# Fitting a nanobody to a DUF4426 protein

The starting design is a 116-residue nanobody that sits against loops and neighbouring strands of its target, a DUF4426 domain-containing protein from Pseudoalteromonas. Every structure here is computed, and every binding outcome is judged from those models rather than measured.

Target sequence: MHKAGLLMCMLMMVSATTAAKELKPYRFDTMQMNLDSLLFDRPERIKPAKSDFKVTRSIAMSNDDGYRAVLLSIENLSSGRRILEPEQLMVIYADGAAQQVSALPHKVVLEGYEQRNFTLELGANDYPVIAVVSANSKGY

Starting nanobody: EVQLQASGGGLVQAGGSLRLSCAASRSISDFYLMGWYRQAPGKQRELVASIFSNGLTAYPDSVKGRFAISRDNAENTVYLQMNSLKPEDTAVYYCNTRIDFDTQFWGQGTQVTVSS

Predicted structure:
Amino acid sequence: MHKAGLLMCMLMMVSATTAAKELKPYRFDTMQMNLDSLLFDRPERIKPAKSDFKVTRSIAMSNDDGYRAVLLSIENLSSGRRILEPEQLMVIYADGAAQQVSALPHKVVLEGYEQRNFTLELGANDYPVIAVVSANSKGY
Amino acid sequence: EVQLQASGGGLVQAGGSLRLSCAASRSISDFYLMGWYRQAPGKQRELVASIFSNGLTAYPDSVKGRFAISRDNAENTVYLQMNSLKPEDTAVYYCNTRIDFDTQFWGQGTQVTVSS
């Protein structure tokens, strides 16, 4: 009978009032670039994983809090069905740093020669995206 | 080995302009990218402009149309045009090159001071 009040006080300390901050809307960045024209000396240390996917267009987006996203156009260059894995894409930021994609928003499967568009959210970065490339992008 | 020589800094009143130059010791057409960074006292070095080998330029959000990077391959020189300067732009400015994703070279800094 004598310690029941202590247990009630402990239970009343649990408060789940954590509100997630809403992300601000994305806007298209003002710059577009032909990915096939991006050239550099042969960099051999960091490459997207080999695949049959080609990124044919990437349209960079940012919000007011510095979160980056990209609208991608991707083509399956093979005649067979292929599953896109995040390691098959690499993001290049304005400072020239390159980073593999860590996750896709959903499972992406393309039939032979299919083209598809989808949005890829990349998280916060101090610098905007300039390109997303696959192993089939020359001179990345 | 790449050597970079930055120049063109100085004292300028707010609203004014400066042009910085970065001369390279070998052909700049061979570089993956060249860029300008700045570092104010007590702050981290930050990118203010990049120019890639294919001519693509890129800028961080903080520079919104005030700075323009360009290059002259015949002179092996990259330029940073800075317009509408603000006291917040006061910093040491460094030029940089990446010859690939992993390999960078830095120039010596040039001081830019913007007075109110």

Numbering runs sequentially along each chain, with no antibody scheme. In CDR1, Tyr32 rests on target Phe40 and hydrogen-bonds to the backbone of target Gly96. CDR2 sets Phe52 against target Leu38, Gly96 and Ile130, and Leu56 against target Met31 and Met33. In CDR3, Arg98 bonds to the backbone of target Asp95, while Phe101 occupies a hydrophobic patch around target Phe40 and Ile92. Framework Leu47 meets target Tyr127.

Each candidate makes swaps in the current lead, the best nanobody so far, and is compared with it.

## Around the target's Ala94–Gly96 and Ser37–Phe40 stretches

Would you keep or drop the candidate with F52I, T57D and R98S?

Prediction: Drop it; modelled binding suffers greatly. Isoleucine removes the ring lying on target Gly96, and serine is probably too short to reproduce Arg98's bond to target Asp95. The candidate cannot be placed reliably, so its new contacts are unknown.

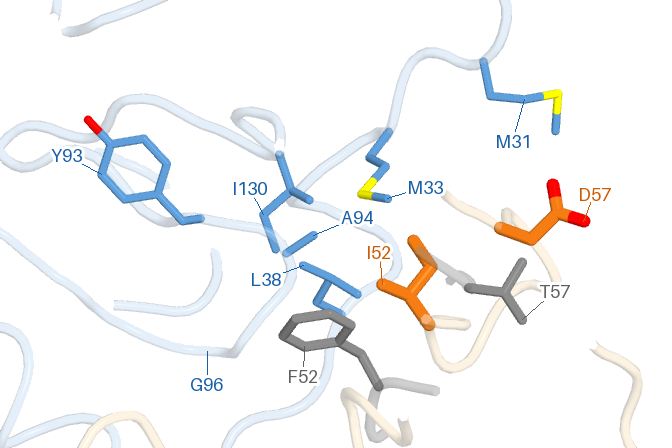
Swaps F52I and T57D near target Met31, Leu38 and Ile130, with old side chains gray, new ones orange and target residues blue. Throughout, dashed lines are the polar contacts of just the one model drawn; the text counts only contacts that most of the models share.

Is the combination Y32R, S50D, D100P and D102E neutral for binding?

Prediction: No, it is predicted to be highly detrimental, and no dependable pose emerges. Binder Asp100 and Asp102 have no steady contacts to lose. Likelier causes are the loss of the binder's Tyr32 ring and a charge replacing Ser50, which bonds to the backbone of target Ala94.

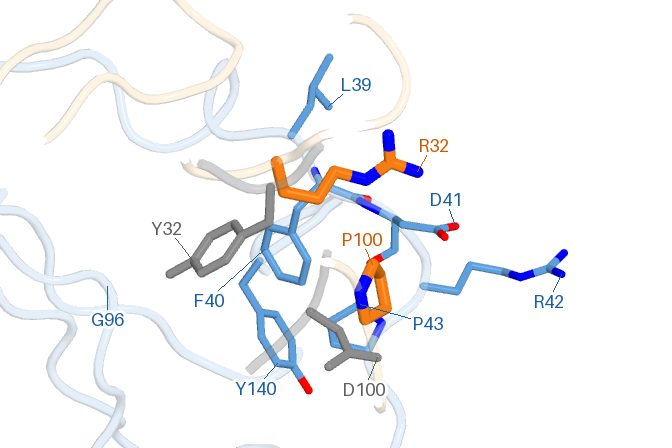
Y32R and D100P overlaid on the earlier pose, near target Phe40, Asp41 and Gly96.

Weaker or stronger: the binder with N54S and L56I?

Prediction: Weaker, by computation, with its placement unresolved. Serine may fall short of the hydrogen bonds that Asn54 makes to target Ser37, and isoleucine's earlier branching may fit target Met31 and Met33 less well.

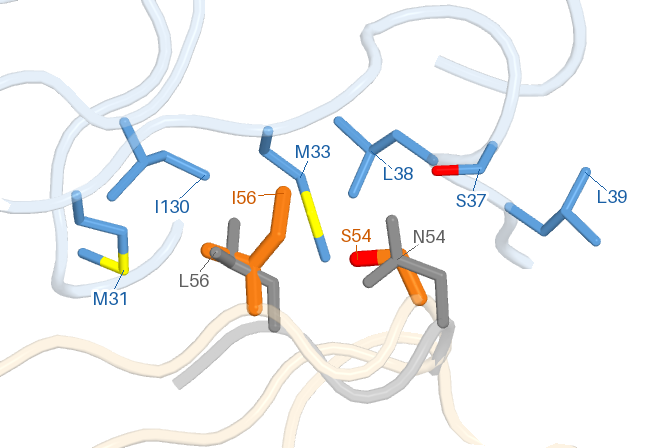
N54S and L56I overlaid on the earlier pose, near target Met31, Met33 and Ser37.

Are Y32S, N54D, L56I and T57N together deleterious to binding?

Prediction: Yes, severely so in the model. They disturb contacts with target Phe40, Gly96, Ser37 and Met33 at once, while binder Thr57 only grazes target Met31. Without a trustworthy pose, the replacement contacts stay unknown.

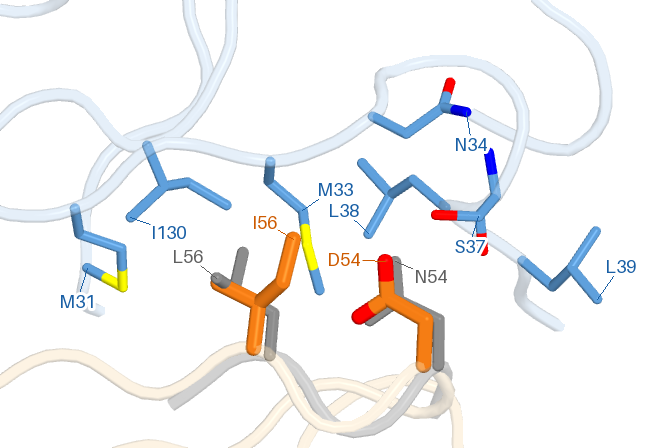
N54D and L56I overlaid on the earlier pose, near target Met33, Ser37 and Leu38.

## CDR1, CDR3 and the patch at target Phe40

Would you keep or drop Y32Q, L33S, F52Y and F101L?

Prediction: Drop them; expected binding falls sharply, and no clear pose forms. Both binder rings touching target Phe40 disappear, and position 52 gains a hydroxyl in largely nonpolar surroundings. Either change could contribute.

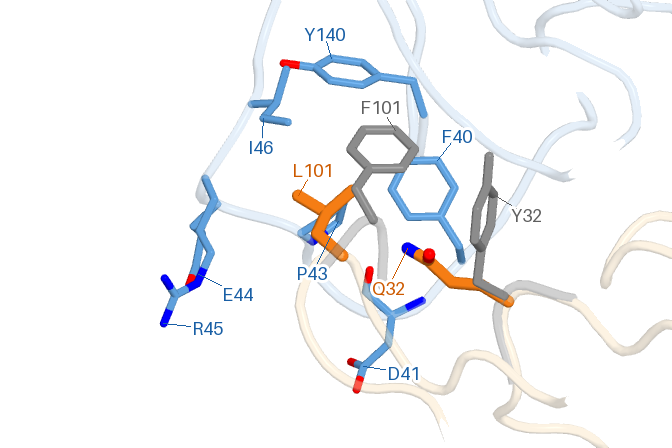
F101L and Y32Q overlaid on the earlier pose, near target Phe40 and Ile46.

Is the set Y32F, L33I and F101I a neutral change?

Prediction: No, it is computed to be very detrimental. Phenylalanine lacks the hydroxyl that presumably bonds to target Gly96, and isoleucine offers less surface to target Ile46 and Met90. The modelled placement is too uncertain to confirm either explanation.

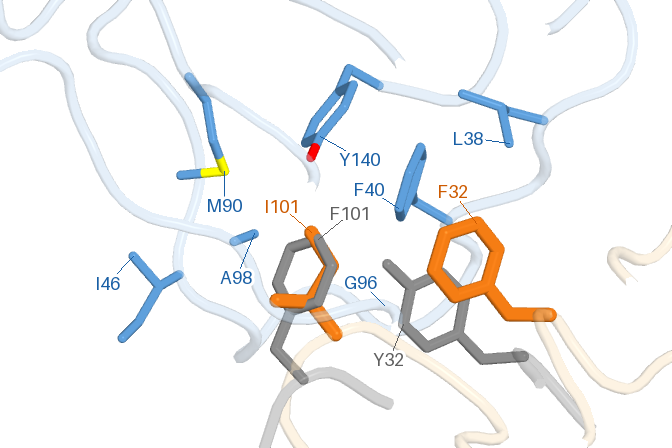
F101I and Y32F beside target Phe40, Ile46, Met90 and Gly96.

Weaker or stronger: the binder with Y32F and Y59F?

Prediction: Weaker in the model, again without a settled pose. Each swap removes a hydroxyl. Binder Tyr59 has no lasting target contact, so suspicion falls on Tyr32's bond to target Gly96, although an indirect effect of Y59F remains possible.

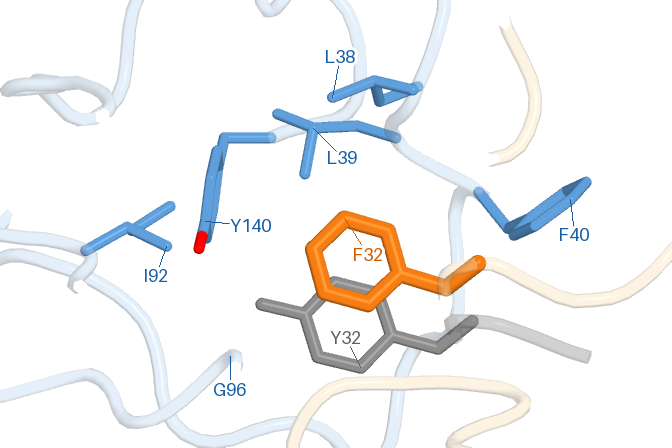
Y32F beside target Phe40 and Gly96.

Are S53I, R98Y and F101M deleterious to binding?

Prediction: Yes, they are expected to weaken it. Binder Ser53 and Arg98 bond to the backbones of target Leu39 and Asp95, and their replacements may not, while methionine trades a rigid ring for a flexible chain. No reliable pose is available to check this.

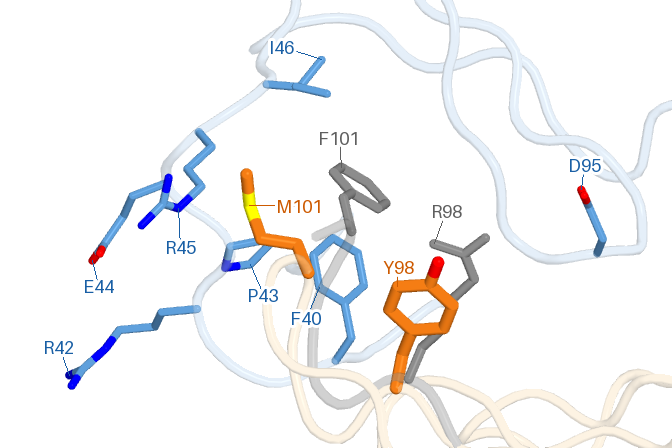
F101M and R98Y overlaid on the earlier pose, near target Phe40, Ile46 and Asp95.

Would you keep or drop L56T, D100T and F101I?

Prediction: Keep them; predicted binding improves, and this candidate becomes the current lead. Where Asp100 has no steady partner, Thr100 packs against and hydrogen-bonds to target Asp41. Removing a negative charge near that carboxylate plausibly helps too.

Other contacts shrink: Thr56 retains target Met33 but loses Met31, Ile101 retains just target Phe40 and Ala98, and binder Asn54 loses its side-chain bond to target Ser37. F101I also appears in an earlier losing candidate, so the company a swap keeps matters.

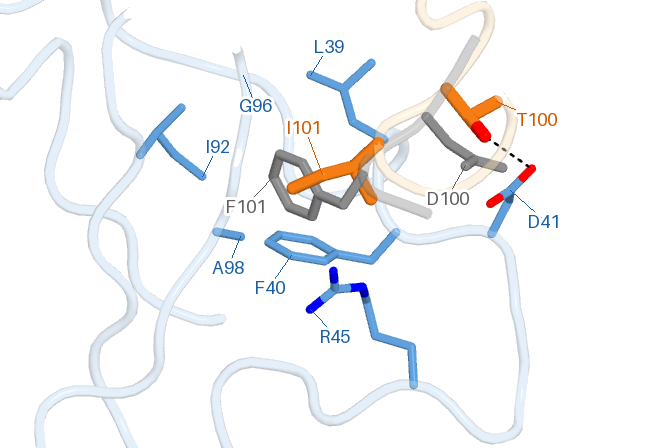
F101I and D100T near target Phe40, Asp41 and Ala98, with the old binder overlaid on the new pose.

## Target Asp41 and the surface beneath CDR2

Is the pair T100F and T103Y neutral for binding?

Prediction: No, the model finds it strongly detrimental and gives no convincing pose. Phenylalanine's side chain cannot hydrogen-bond to target Asp41 as threonine's can. Binder Thr103 only brushes that aspartate, and adding two rings may crowd this polar spot.

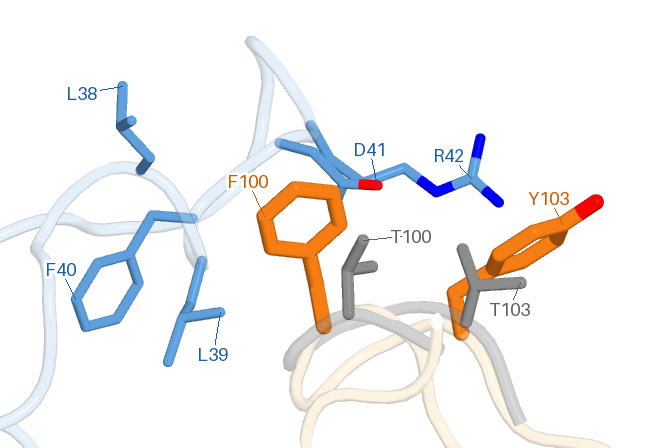
T100F and T103Y overlaid on the earlier pose, near target Asp41 and Arg42.

Weaker or stronger: the binder with Y32D, F52W, N54P and R98T?

Prediction: Far weaker, as modelled, with no secure placement. Binder Tyr32, Phe52 and Arg98 all press on target Gly96 in the current lead, so changing them together probably dismantles that cluster. Proline may also distort CDR2.

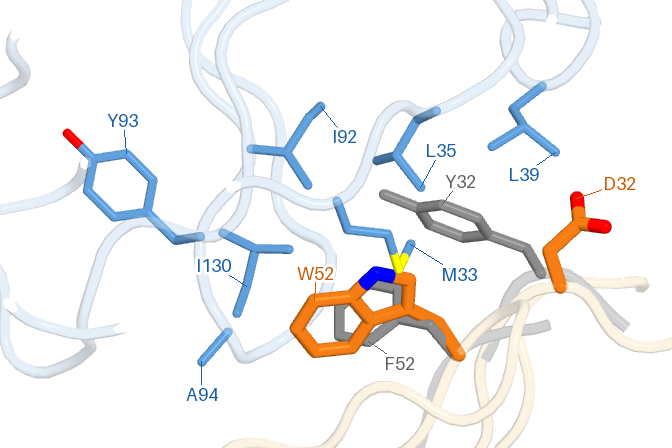
F52W and Y32D overlaid on the earlier pose, near target Met33, Leu39 and Ile130.

Are F52H, T100H and T103W deleterious to binding?

Prediction: Yes, the predicted loss is large. Histidine is more polar than the Phe52 that covers target Met33 and Ile130, and rings again replace the threonines near target Asp41. Both explanations are tentative because the pose is undetermined.

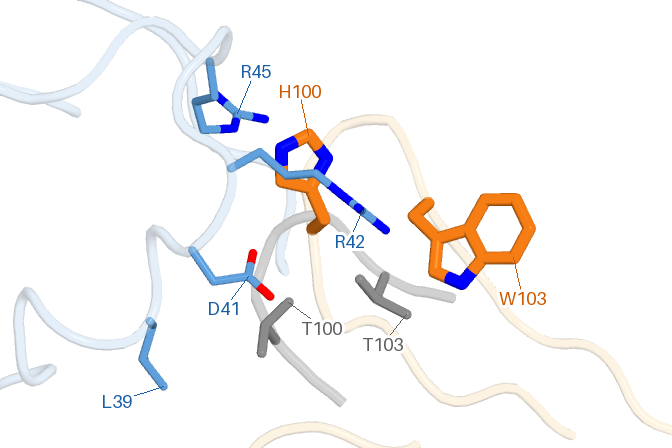
T100H and T103W overlaid on the earlier pose, near target Asp41, Arg42 and Arg45.

## From target Tyr127 across to Arg45

Would you keep or drop T56Y and A58F?

Prediction: Keep them; computed binding improves, and both join the current lead. Tyr56 holds on to target Met33 and reaches Ile130. Phe58 preserves alanine's contact with target Ala94 and extends to Tyr127 and Pro128. The rings probably cover nonpolar surface that smaller residues leave open. Binder Asn54 also recovers its bond to target Ser37.

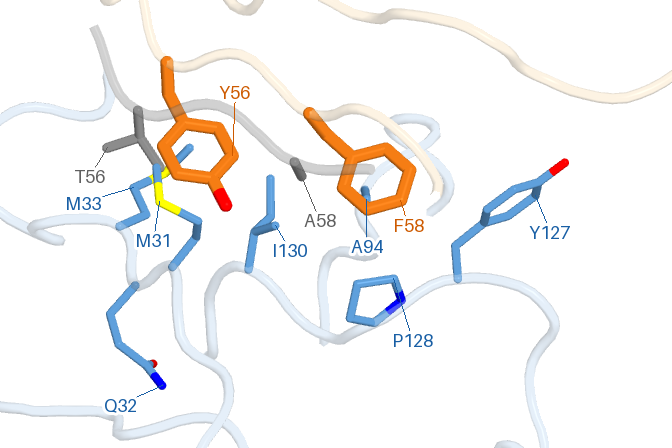
T56Y and A58F beside target Met33, Tyr127, Pro128 and Ile130.

Is the set S50Y, F52N, I101V and D102W neutral?

Prediction: No, it is detrimental to modelled binding, and the nanobody adopts a different pose. Tyr50 loses serine's bond to target Ala94, and Asn52 keeps only target Met33 from phenylalanine's broad footprint. Val101 leaves target Ile46 and Ala98 for Leu38 and Leu39. Trp102 spreads over target Phe40, Arg42, Arg45 and Gly96, but sacrifices the salt bridge that Asp102 now makes with target Arg45. The new contacts apparently fail to repay the losses.

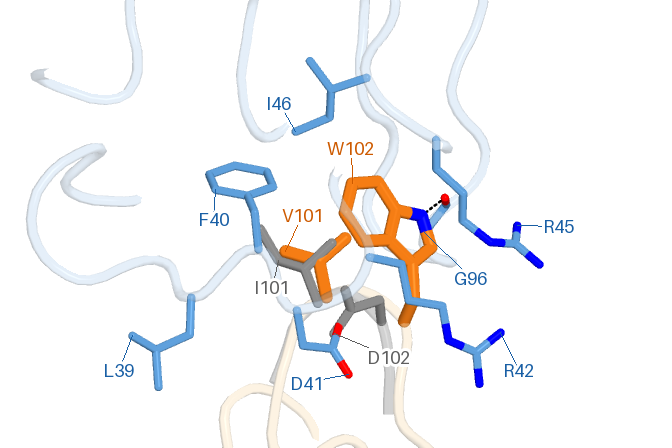
D102W and I101V near target Phe40, Arg42 and Arg45, with the old binder overlaid on the new pose.

Weaker or stronger: the binder with Y32F, F52T, I99L and T103R?

Prediction: Stronger in the model, making this the current lead. The pose shifts, and Phe32 leaves tyrosine's site at target Phe40 and Gly96 for Met33, Leu35 and Leu39, a nonpolar patch where a hydroxyl seems unnecessary. Thr52 retains target Met33 and Ile130. Its smaller size may permit the shift, which could explain why Y32F fares poorly in candidates that retain Phe52.

Binder Leu99 and Arg103 only skim the target. Binder Thr100 gains packing against target Leu39 and regains its bond to Asp41, while bonds to target Ser37 and Tyr127 disappear. No single swap can claim the improvement.

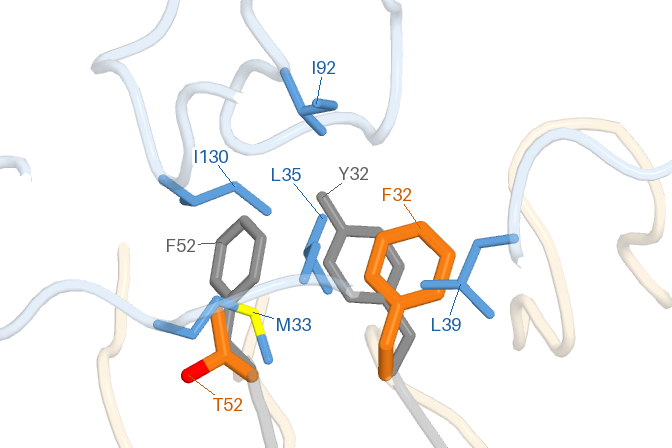
F52T and Y32F near target Met33, Leu35 and Leu39, with the old binder overlaid on the new pose.

Are Y56I and F58Y deleterious to binding?

Prediction: Yes, expected binding declines. Tyr56 now lies across target Thr30, Met31, Pro128 and Ile130, whereas Ile56 hardly reaches the target. Tyr58 keeps the same partners as Phe58, so lost packing at position 56 is the likelier cause.

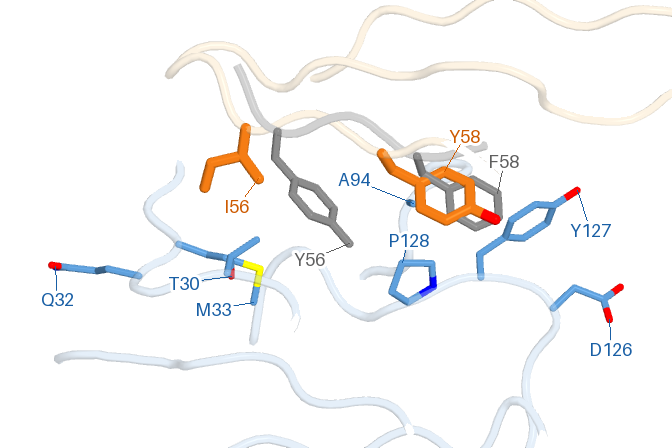
F58Y and Y56I beside target Thr30, Met33, Tyr127 and Pro128.

## What the target wants across the interface

The best design carries Y32F, F52T, L56Y, A58F, I99L, D100T, F101I and T103R relative to the start. It is predicted to bind far better, although its modelled interface is only moderately certain.

Final nanobody: EVQLQASGGGLVQAGGSLRLSCAASRSISDFFLMGWYRQAPGKQRELVASITSNGYTFYPDSVKGRFAISRDNAENTVYLQMNSLKPEDTAVYYCNTRLTIDRQFWGQGTQVTVSS

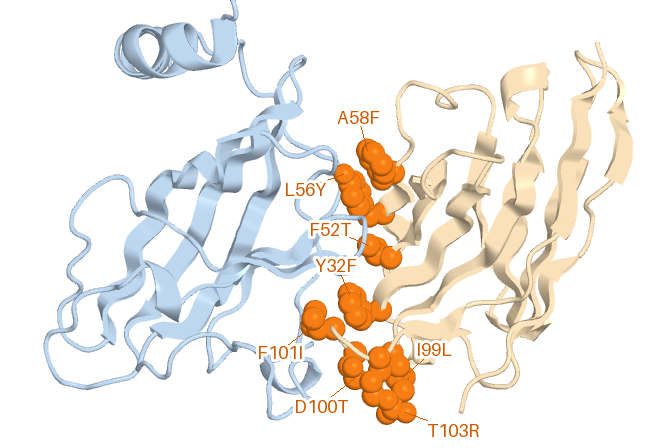
The final complex, with the target pale blue, the binder pale orange and side chains that differ from the start as orange spheres.

The predictions favor aromatic rings at binder positions 56 and 58, covering the target surface around Tyr127, Pro128 and Ile130. They favor Phe32 against target Met33, Leu35 and Leu39 when it comes in the set that includes a small Thr52. In CDR3, they favor a small hydrogen-bonding Thr100 beside target Asp41, a hydrophobic Ile101 on target Phe40 and Ile92, and an acidic Asp102 paired with target Arg45. Binder Ser50 and Arg98 remain in every lead, bonding to the backbones of target Ala94 and Asp95.

The predictions disfavor candidates that replace binder Ser50 or Arg98, put isoleucine at 56, add rings at 100 and 103, or place a polar, nonaromatic residue at 32. Because every candidate combines swaps, these preferences apply to combinations, and a swap from a losing set may still suit a shifted pose.